Editing an antibody against a fungal RNase III domain-containing protein

The target was an RNase III domain-containing protein from Elsinoaceae: MNNADQIRQHKVTAIRAMLGQDLDEGYVWEALQMPGSGVFAVHGRRLHKGHRPLAGVGDRVAALLVAGDAYHQNVDVGTTSRLISDRCSNNRLAQVCLAHGLDKHINVNPSHVGPLGQTTTSATVEALIGAAYHSGGLDMARRVMERLGLI

The starting antibody Fv, with its heavy and light chains each numbered sequentially: VH: QVQLVQSGAEVKKPGSSVKVSCKASGGSISDFAISWVRQAPGQGLEWMGWIDPEDGDTNYAQKFQGRVIITADESSNTAYMELNSLKSEDTAVYYCAKDLPFELSGGVGILFGPLGIWGQGTMVTVSS VL: DIVLTQTPLSLPVSLGDQASISCRSSQSLLNQLGINQLHWYLQKPGQSPKLLIYKASNRASGVPDRFSGSGSGTDFTLKISRVEAEDLGVYFCSQNLNMYSITFGAGTKLELK

Predicted starting complex, target first:
């Protein structure tokens, strides 16, 4: 196992230890890819934009789960919209990324200078929710969101 | 073994455009990225951009943004580079080159690699 | 853009000499996976460039053992243990640290004294 594979395996193992051992390793690795990281493909999926497409899936999954809970609790539409905004905002997700140490495992664009910004840290959390959805559907995505304190 | 064969030399007037082709044989052009690199007479190498022929996504060097269009046609196994608004300083040999990617163990990821296979070059001369 | 500075720009040799070419990068070429994204190419007179060394130290297929690459981060070296006539030409270092920008050094011409 070469050094690059050891680093990859370490990062993926750390995320799965935090969020679930049943998360698919390939989707987890994809979720960790900042745009420009140099990872060109994962399991045949081209990653020209890194984790961004997977984050798009995770964004919608997170909103769905928050809205679904609000619906079952008879929460009005305006309050539901505020709940989604409060719990799924880039600022909130960035805080969650840092609080759980997920940022330590991001495969960063090596040309990036300085601390990771809100765009990267929030997209990583969304992409991990997307990875959970692809690994085990809405049930697994819910478990990840619960572990992150988002629901 | 993949080989890249480019179209023939061209002589162009300033203000015109040139389109250079790069045909792959012995393998698919869609396997990984195709870059275009130019070399003015007696000068070094200058990267212009790349395309991923699988989905048509491109990245251009800032110097050429807005003047270069890189395309690929999977059905003919050919990539193209078009350079617009030609000037005399665009006189150069233009190369296409295919990357040689790195695969991580277990097939989980593929890294962007060096330019492993080069076409023979196409001389483009821009003169009045 | 990452600037690569090659020294010397011209390297006159006799056949059988050892040759050494330096490439210095304006920033580290070591990525988060521990890979130096620095590559060496040889362009013989009248030919296209050909890959010699990738990831700082790995010889490309068919490259003789007399070629070796070393270095990490910002400082890299290409060595030829005994120069042969077929080794004459221009050597370029190149970096692709991320997938958005590729740059080359200015080249080092290896030529007979």
């Amino acid at each position: 196992m070469n050094n690059a594979d050891q680093i990859r395996q370490h990062k993926v193992t750390a995320i799965r230890a935090m969020l679930g051992q049943d998360l698919d390793e390939g989707y987890v690795w994809e979720a960790l890819q900042m745009p420009g990281s140099g990872v060109f493909a994962v399991h045949g999926r081209r990653l020209h934009k890194g984790h961004r497409p997977l984050a798009g899936v995770g964004d919608r999954v997170a909103a769905l789960l928050v809205a679904g809970d609000a619906y079952h609790q008879n929460v009005d539409v305006g309050t539901t919209s505020r709940l989604i905004s409060d719990r799924c905002s880039n600022n909130r997700l960035a805080q969650v990324c840092l609080a759980h140490g997920l940022d330590k495992h991001i495969n960063v664009n090596p040309s990036h200078v300085g601390p990771l910004g809100q765009t990267t840290t929030s997209a990583t959390v969304e992409a991990l929710i997307g990875a959970a959805y692809h690994s085990g559907g809405l049930d697994m995505a819910r478990r990840v969101m619960e572990r992150l304190g988002l629901i | 073994q993949v080989q890249l064969v480019q179209s023939g030399a061209e002589v162009k007037k300033p203000g015109s455009s040139v389109k250079v082709s790069c045909k792959a044989s012995g393998g698919s052009i869609s396997d990984f990225a195709i870059s275009w690199v130019r070399q003015a007479p007696g000068q070094g190498l200058e990267w212009m951009g790349w395309i991923d022929p699988e989905d048509g996504d491109t990245n251009y060097a800032q110097k050429f943004q807005g003047r270069v269009i890189i395309t690929a046609d999977e059905s003919s196994n050919t990539a193209y580079m078009e350079l617009n608004s030609l000037k005399s300083e665009d006189t150069a040999v233009y190369y296409c080159a295919k990357d040689l990617p790195f695969e991580l163990s277990g097939g989980v990821g593929i890294l962007f690699g060096p330019l492993g296979i080069w076409g023979q070059g196409t001389m483009v001369t821009v003169s009045s | 853009d990452i600037v690569l500075t090659q020294t010397p720009l011209s390297l006159p040799v006799s056949l059988g000499d050892q040759a050494s070419i330096s490439c210095r990068s304006s920033q580290s070429l070591l990525n988060q996976l521990g890979i130096n994204q620095l590559h060496w190419y040889l362009q013989k007179p009248g030919q296209s460039p050909k890959l010699l060394i990738y990831k700082a130290s790995n010889r490309a297929s068919g490259v003789p053992d007399r070629f070796s690459g070393s270095g990490s981060g910002t400082d890299f070296t290409l060595k030829i243990s005994r120069v042969e006539a077929e080794d004459l030409g221009v050597y370029f270092c190149s970096q692709n640290l991320n997938m958005y920008s590729i740059t080359f050094g200015a080249g080092t011409k290896l030529e007979l004294k």

Nothing was measured at the bench; all structures and all effects on binding were predicted by a model.

The first mutant, heavy Asp52Gly, was predicted to weaken binding greatly. In CDR-H2, Asp52 had formed a salt bridge with target Arg46 and had both hydrogen-bonded to and rested against target His48. With glycine there, the complex could not be modelled with confidence. The carboxylate probably anchored this basic patch, a job that a residue without a side chain cannot do. The starting design remained the incumbent.

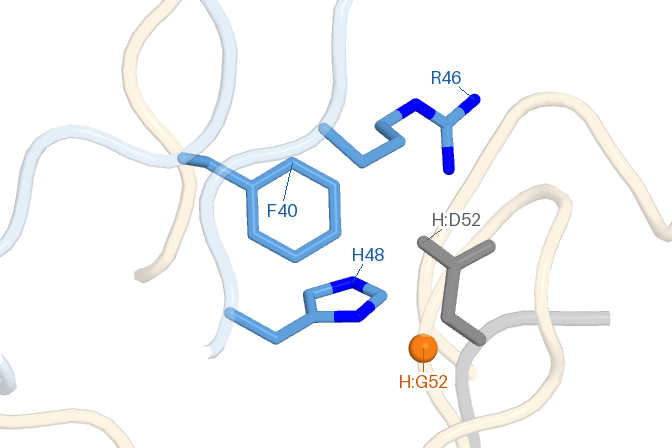
Heavy Asp52Gly, laid onto the earlier pose near target Phe40, Arg46 and His48, with the old side chain gray, the new residue orange and the target's residues blue. Only one of the repeated predictions is pictured each time, with dashes for its possible hydrogen bonds; only those that persist from model to model count as bonds in the text.

With light Leu33Phe, the modelled interaction got stronger. This CDR-L1 leucine had lain against target Ala4, Ile7 and Trp29. Phenylalanine kept those neighbours, reached Val39 as well, and made a backbone hydrogen bond to target Asn3. The larger ring seemed to fill the hydrophobic site more completely. Other contacts shifted, with heavy Val108 gaining target Ala4, Asp5 and Trp29 and heavy Phe32 losing target Phe40. The mutant became the incumbent.

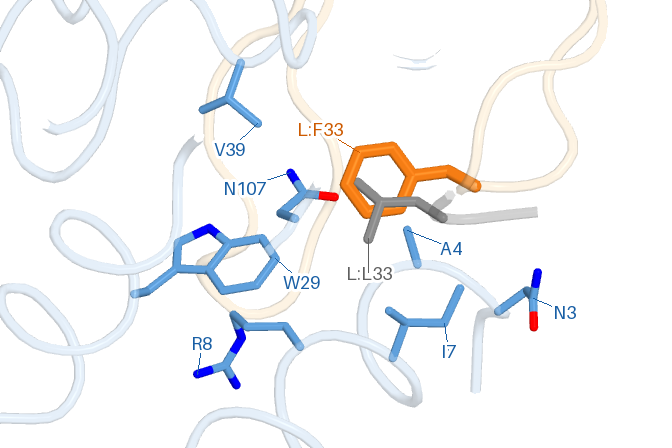
Light Leu33Phe among target Asn3, Ala4, Ile7, Trp29 and Val39.

Heavy Thr58Glu + heavy Leu111Phe + light Tyr100His was predicted to weaken binding. Heavy position 58 had no lasting contact before or after, while heavy Phe111 settled against target Gly38 and Val39, in a stretch the leucine had only grazed. In CDR-L3, Tyr100 had covered target Pro35 and Gly36 and hydrogen-bonded to the backbone of Gly36 and His48; the shorter histidine held none of these. That loss was the likeliest cause, though the edits were not separated. The incumbent stayed.

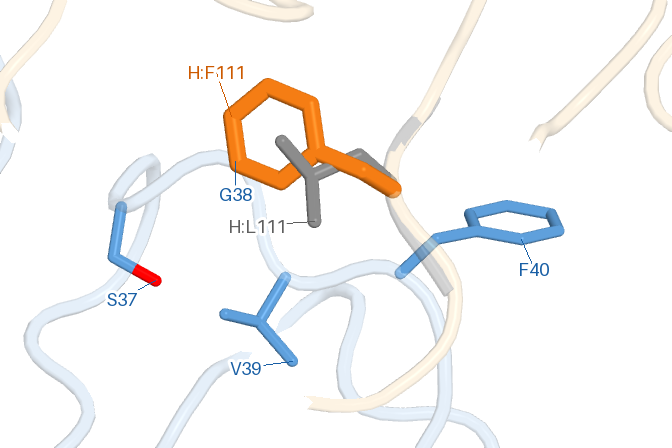
Heavy Leu111Phe beside target Ser37, Gly38, Val39 and Phe40.

The modelled interface improved with heavy Ala33Gly. The CDR-H1 alanine had made no persistent contact, and glycine merely brushed target Phe40. Heavy Pro101 now met Phe40 and light Met99 met target Gly36, while light Asn98 traded its hydrogen bond to target Ser111 for simple contact. Any benefit was probably indirect, through small adjustments of neighbouring loops. The glycine was carried forward.

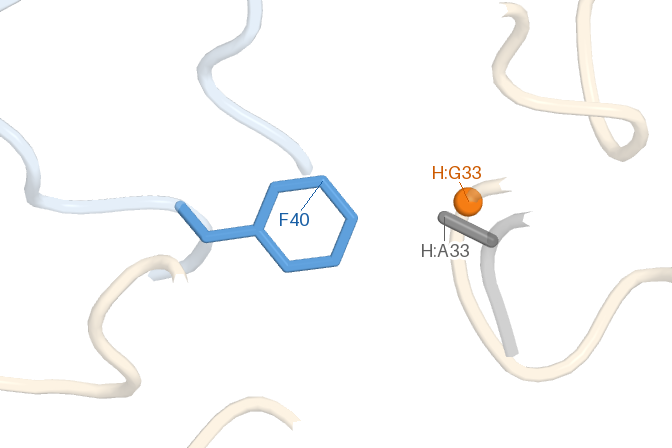
Heavy Ala33Gly near target Phe40.

Light Leu97Met made the modelled interaction weaker. The CDR-L3 leucine had touched target Pro110 and Ser111, whereas methionine reached only Pro110, and the contacts just gained by heavy Pro101, light Asn98 and light Met99 disappeared. A branched side chain may have fitted this loop better than a long, flexible one. Leucine was retained.

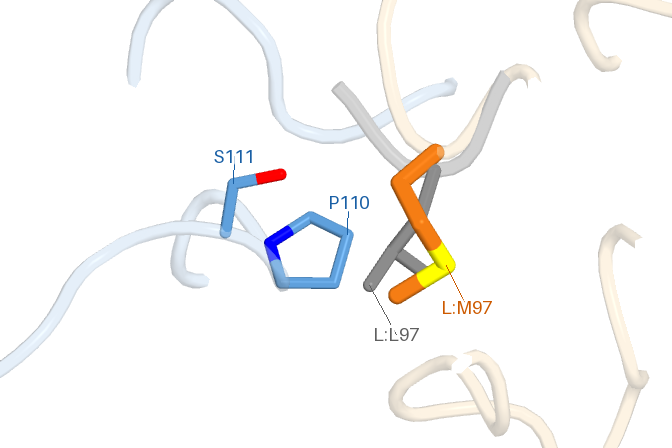
Light Leu97Met beside target Pro110 and Ser111.

Heavy Asp99Asn was predicted to weaken binding. Neither the acid nor the amide at this CDR-H3 position was in steady contact with the target. Changes elsewhere ran both ways: heavy Phe112 gained target Phe40, for example, while heavy Pro101 lost it. The contacts offered no clear explanation, and the incumbent was unchanged.

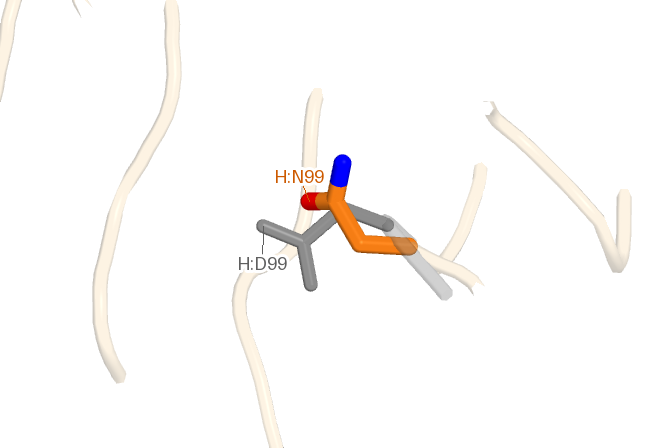
Heavy Asp99Asn, with no target residue close enough to be drawn.

With heavy Gly109Asn, the modelled interface deteriorated. The CDR-H3 glycine had skimmed target Ala41 and Val42. Asparagine leaned on target Phe40 and formed main-chain hydrogen bonds with Phe40 and Ala41, but heavy Pro101, Ser105 and Gly106 lost contacts with target Phe40, Asn2 and Arg8, respectively. Glycine permits backbone angles that are costly for other residues, so local gains may have come at the expense of loop shape. The edit was dropped.

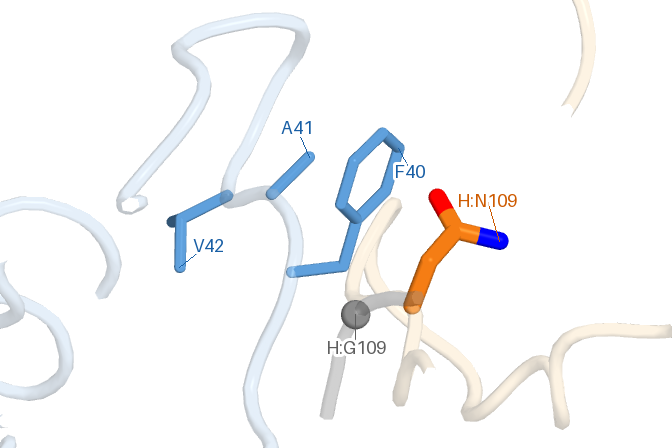
Heavy Gly109Asn alongside target Phe40, Ala41 and Val42.

Heavy Thr58Arg left predicted binding about the same. The CDR-H2 threonine had lain just within reach of target Lys49, and arginine found no lasting partner. Although heavy Phe32 regained target Phe40, the edited side chain appeared too peripheral to matter. The incumbent stood.

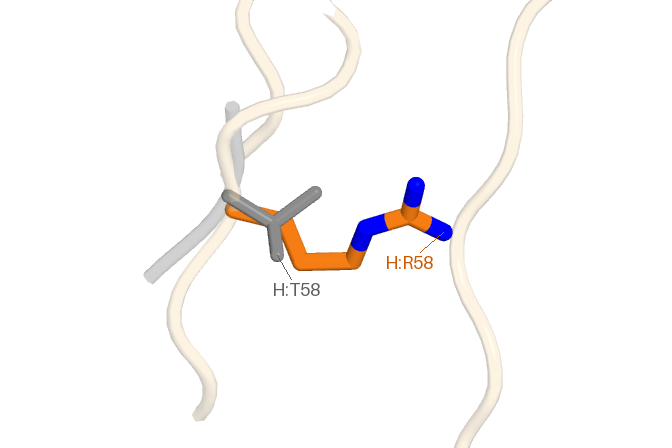
Heavy Thr58Arg, with no target residue near enough to be shown.

Heavy Gly33Ala + heavy Gly107Glu + heavy Ile110Val was predicted to strengthen binding. The restored Ala33 now rested on target Phe40. In CDR-H3, Gly107 had hovered near target Asp5, Arg8, Trp29 and Val42; glutamate lay along Arg8, forming a salt bridge and a backbone hydrogen bond with it. Val110 gave up the isoleucine's packing against target Phe40 and Ala41 but preserved the main-chain hydrogen bonds to them. The new charge pair was a plausible source of the gain, but no mutant isolated it. All three edits passed into the new incumbent.

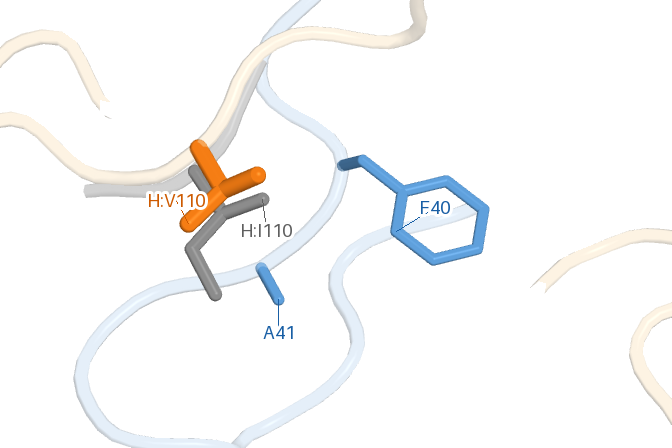
Heavy Ile110Val beside target Phe40 and Ala41.

The modelled interaction was essentially unchanged by heavy Glu54Leu. Glutamate and leucine alike lay against target Arg46, and heavy Asp57 picked up contact with target Lys49. The salt bridge that Glu54 had made in the starting design was already absent in the incumbent, so its charge probably contributed little. The edit was not adopted.

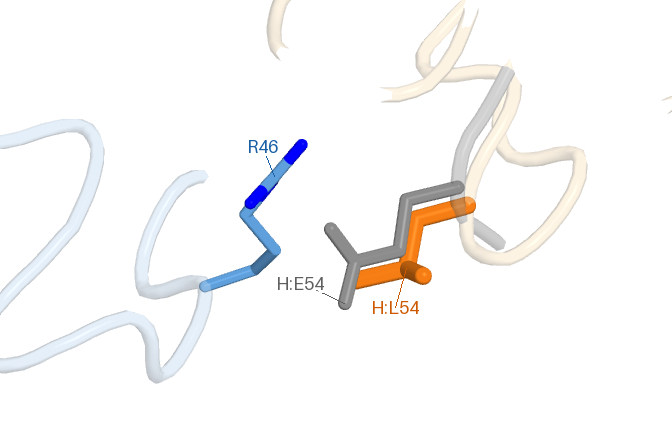
Heavy Glu54Leu next to target Arg46.

Light Leu97Met, tried on the current incumbent, was again predicted to weaken binding. Methionine once more held target Pro110 and let go of Ser111; this time heavy Asp52 also lost target Phe40, and light Met99 lost target Gly38. The same result in two backgrounds supported a preference for leucine's shape, and leucine stayed.

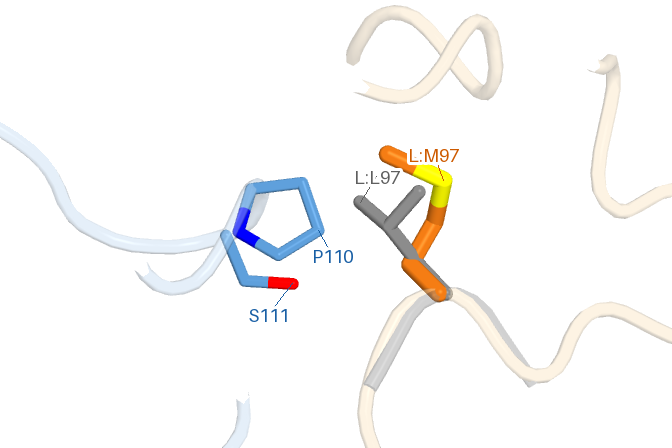
Light Leu97Met near target Pro110 and Ser111.

The modelled interaction got weaker with light Tyr100Asp. Aspartate only grazed target Gly36 and Asn109, forfeiting the tyrosine's contact with target Pro35 and its hydrogen bonds to the backbone of Gly36 and His48. A new hydrogen bond from light Asn98 to target Asn109 did not compensate. The site seemed to need tyrosine's reach, with a ring to cover proline and a hydroxyl at the tip. The incumbent was kept.

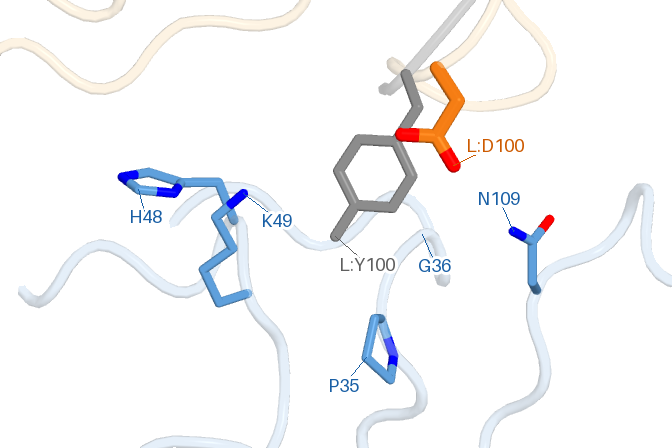
Light Tyr100Asp among target Pro35, Gly36, His48 and Asn109.

For heavy Ser105Arg + light Phe33Leu + light Tyr100Phe, the modelled interface deteriorated sharply. Heavy Ser105 had hydrogen-bonded to target Asp5; arginine lay against that residue without forming a salt bridge, despite the opposite charge. Light Leu33 lost target Val39 and the backbone bond to Asn3, undoing an edit that had helped on its own. Light Phe100 still covered target Pro35 and Gly36 but, lacking a hydroxyl, made no hydrogen bonds there. Each edit removed something, so the blame could not be apportioned. None was carried forward.

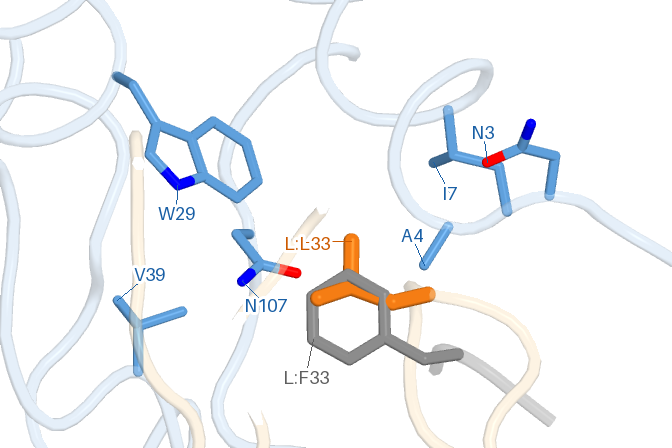
Light Phe33Leu among target Asn3, Ala4, Ile7, Trp29 and Val39.

Heavy Val110Met + light Gln27Asn + light Gln32Met was predicted to weaken binding greatly. Heavy Met110 preserved the main-chain bonds to target Phe40 and Ala41, and light position 27 only shifted its glancing contact from target Pro110 and Ser111 to Val113. In CDR-L1, Gln32 had hydrogen-bonded to target Asn107 and the backbone of Ser37 and Val108; methionine, with no amide, simply touched Val108. Heavy Glu107 also lost its salt bridge to target Arg8 and came close to the like-charged Asp5. These polar losses probably mattered, though no single edit could be held responsible. The incumbent remained.

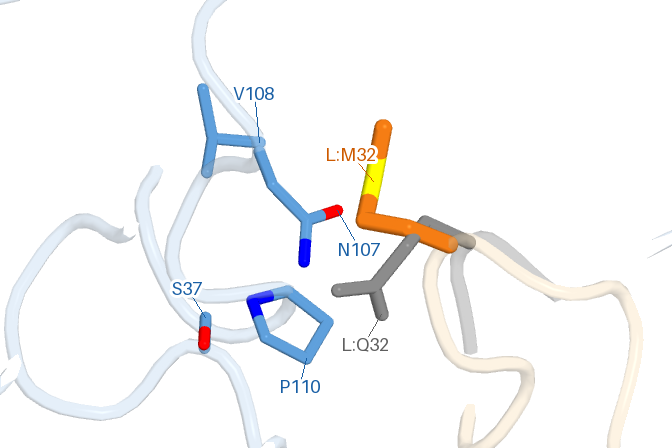
Light Gln32Met near target Ser37, Asn107, Val108 and Pro110.

When heavy Asp99Asn was made on this incumbent, the modelled interaction got stronger. As before, neither residue held a contact with the target, and the only change elsewhere was the loss of a hydrogen bond from heavy Asp55 to target His48. The contacts did not explain the gain. Since the same edit had been unfavorable earlier, its effect may have depended on the intervening edits, including the added charge of heavy Glu107. The mutant became the incumbent.

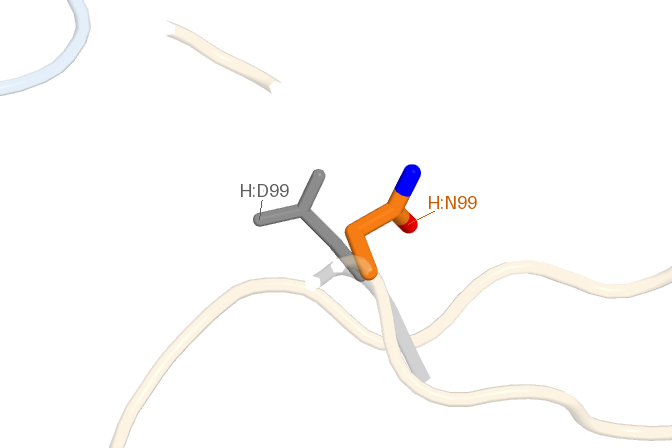
Heavy Asp99Asn, with no target residue within drawing distance.

Heavy Asp31Gly made no appreciable difference to predicted binding. The CDR-H1 aspartate had been in only marginal contact with target Arg46, and glycine hydrogen-bonded to that residue through its backbone. The side chain appeared dispensable, but removing it brought no advantage, and the incumbent stayed.

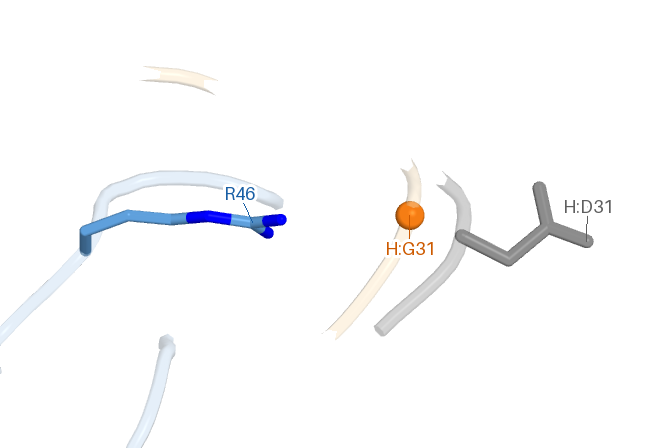
Heavy Asp31Gly beside target Arg46.

The best design carried heavy Asp99Asn + heavy Gly107Glu + heavy Ile110Val + light Leu33Phe. Its interface was modelled with confidence, and it was predicted to bind far more strongly than the start: VH: QVQLVQSGAEVKKPGSSVKVSCKASGGSISDFAISWVRQAPGQGLEWMGWIDPEDGDTNYAQKFQGRVIITADESSNTAYMELNSLKSEDTAVYYCAKNLPFELSGEVGVLFGPLGIWGQGTMVTVSS VL: DIVLTQTPLSLPVSLGDQASISCRSSQSLLNQFGINQLHWYLQKPGQSPKLLIYKASNRASGVPDRFSGSGSGTDFTLKISRVEAEDLGVYFCSQNLNMYSITFGAGTKLELK

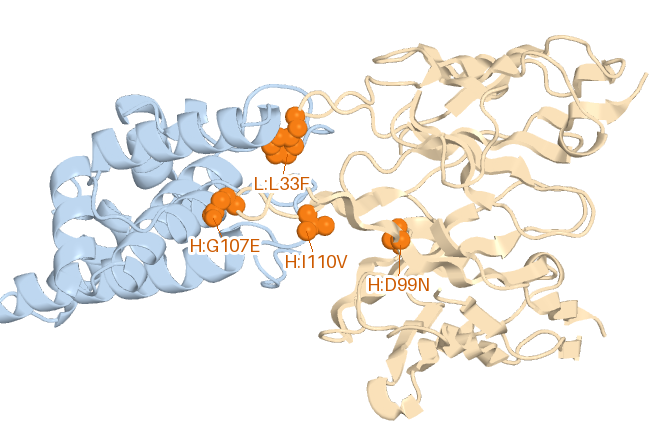
The final complex, with the target pale blue, the binder pale orange and the side chains that differ from the start as orange spheres.

Against this target, the predictions favor an aspartate at heavy 52 for target Arg46 and His48, and a phenylalanine at light 33 for the hydrophobic site formed by target Ala4, Ile7, Trp29 and Val39. They favor tyrosine at light 100, covering target Pro35 and Gly36 while hydrogen-bonding to the backbone, and leucine at light 97 against target Pro110 and Ser111. In CDR-H3, they favor glycine at heavy 109, and the best designs preserved main-chain bonds from heavy 110 and 112 to target Gly38, Phe40 and Ala41.

Support is less direct, coming from combined edits, for glutamate at heavy 107 opposite target Arg8, serine at heavy 105 opposite Asp5, and glutamine at light 32 by Ser37, Asn107 and Val108. Heavy 31, 54 and 58 tolerated the single edits tried, while the preference at heavy 99 varied with the background. The predictions argue against removing the acid at heavy 52, shrinking the aromatic residues at light 33 and 100, putting methionine at light 97, or adding a side chain at heavy 109.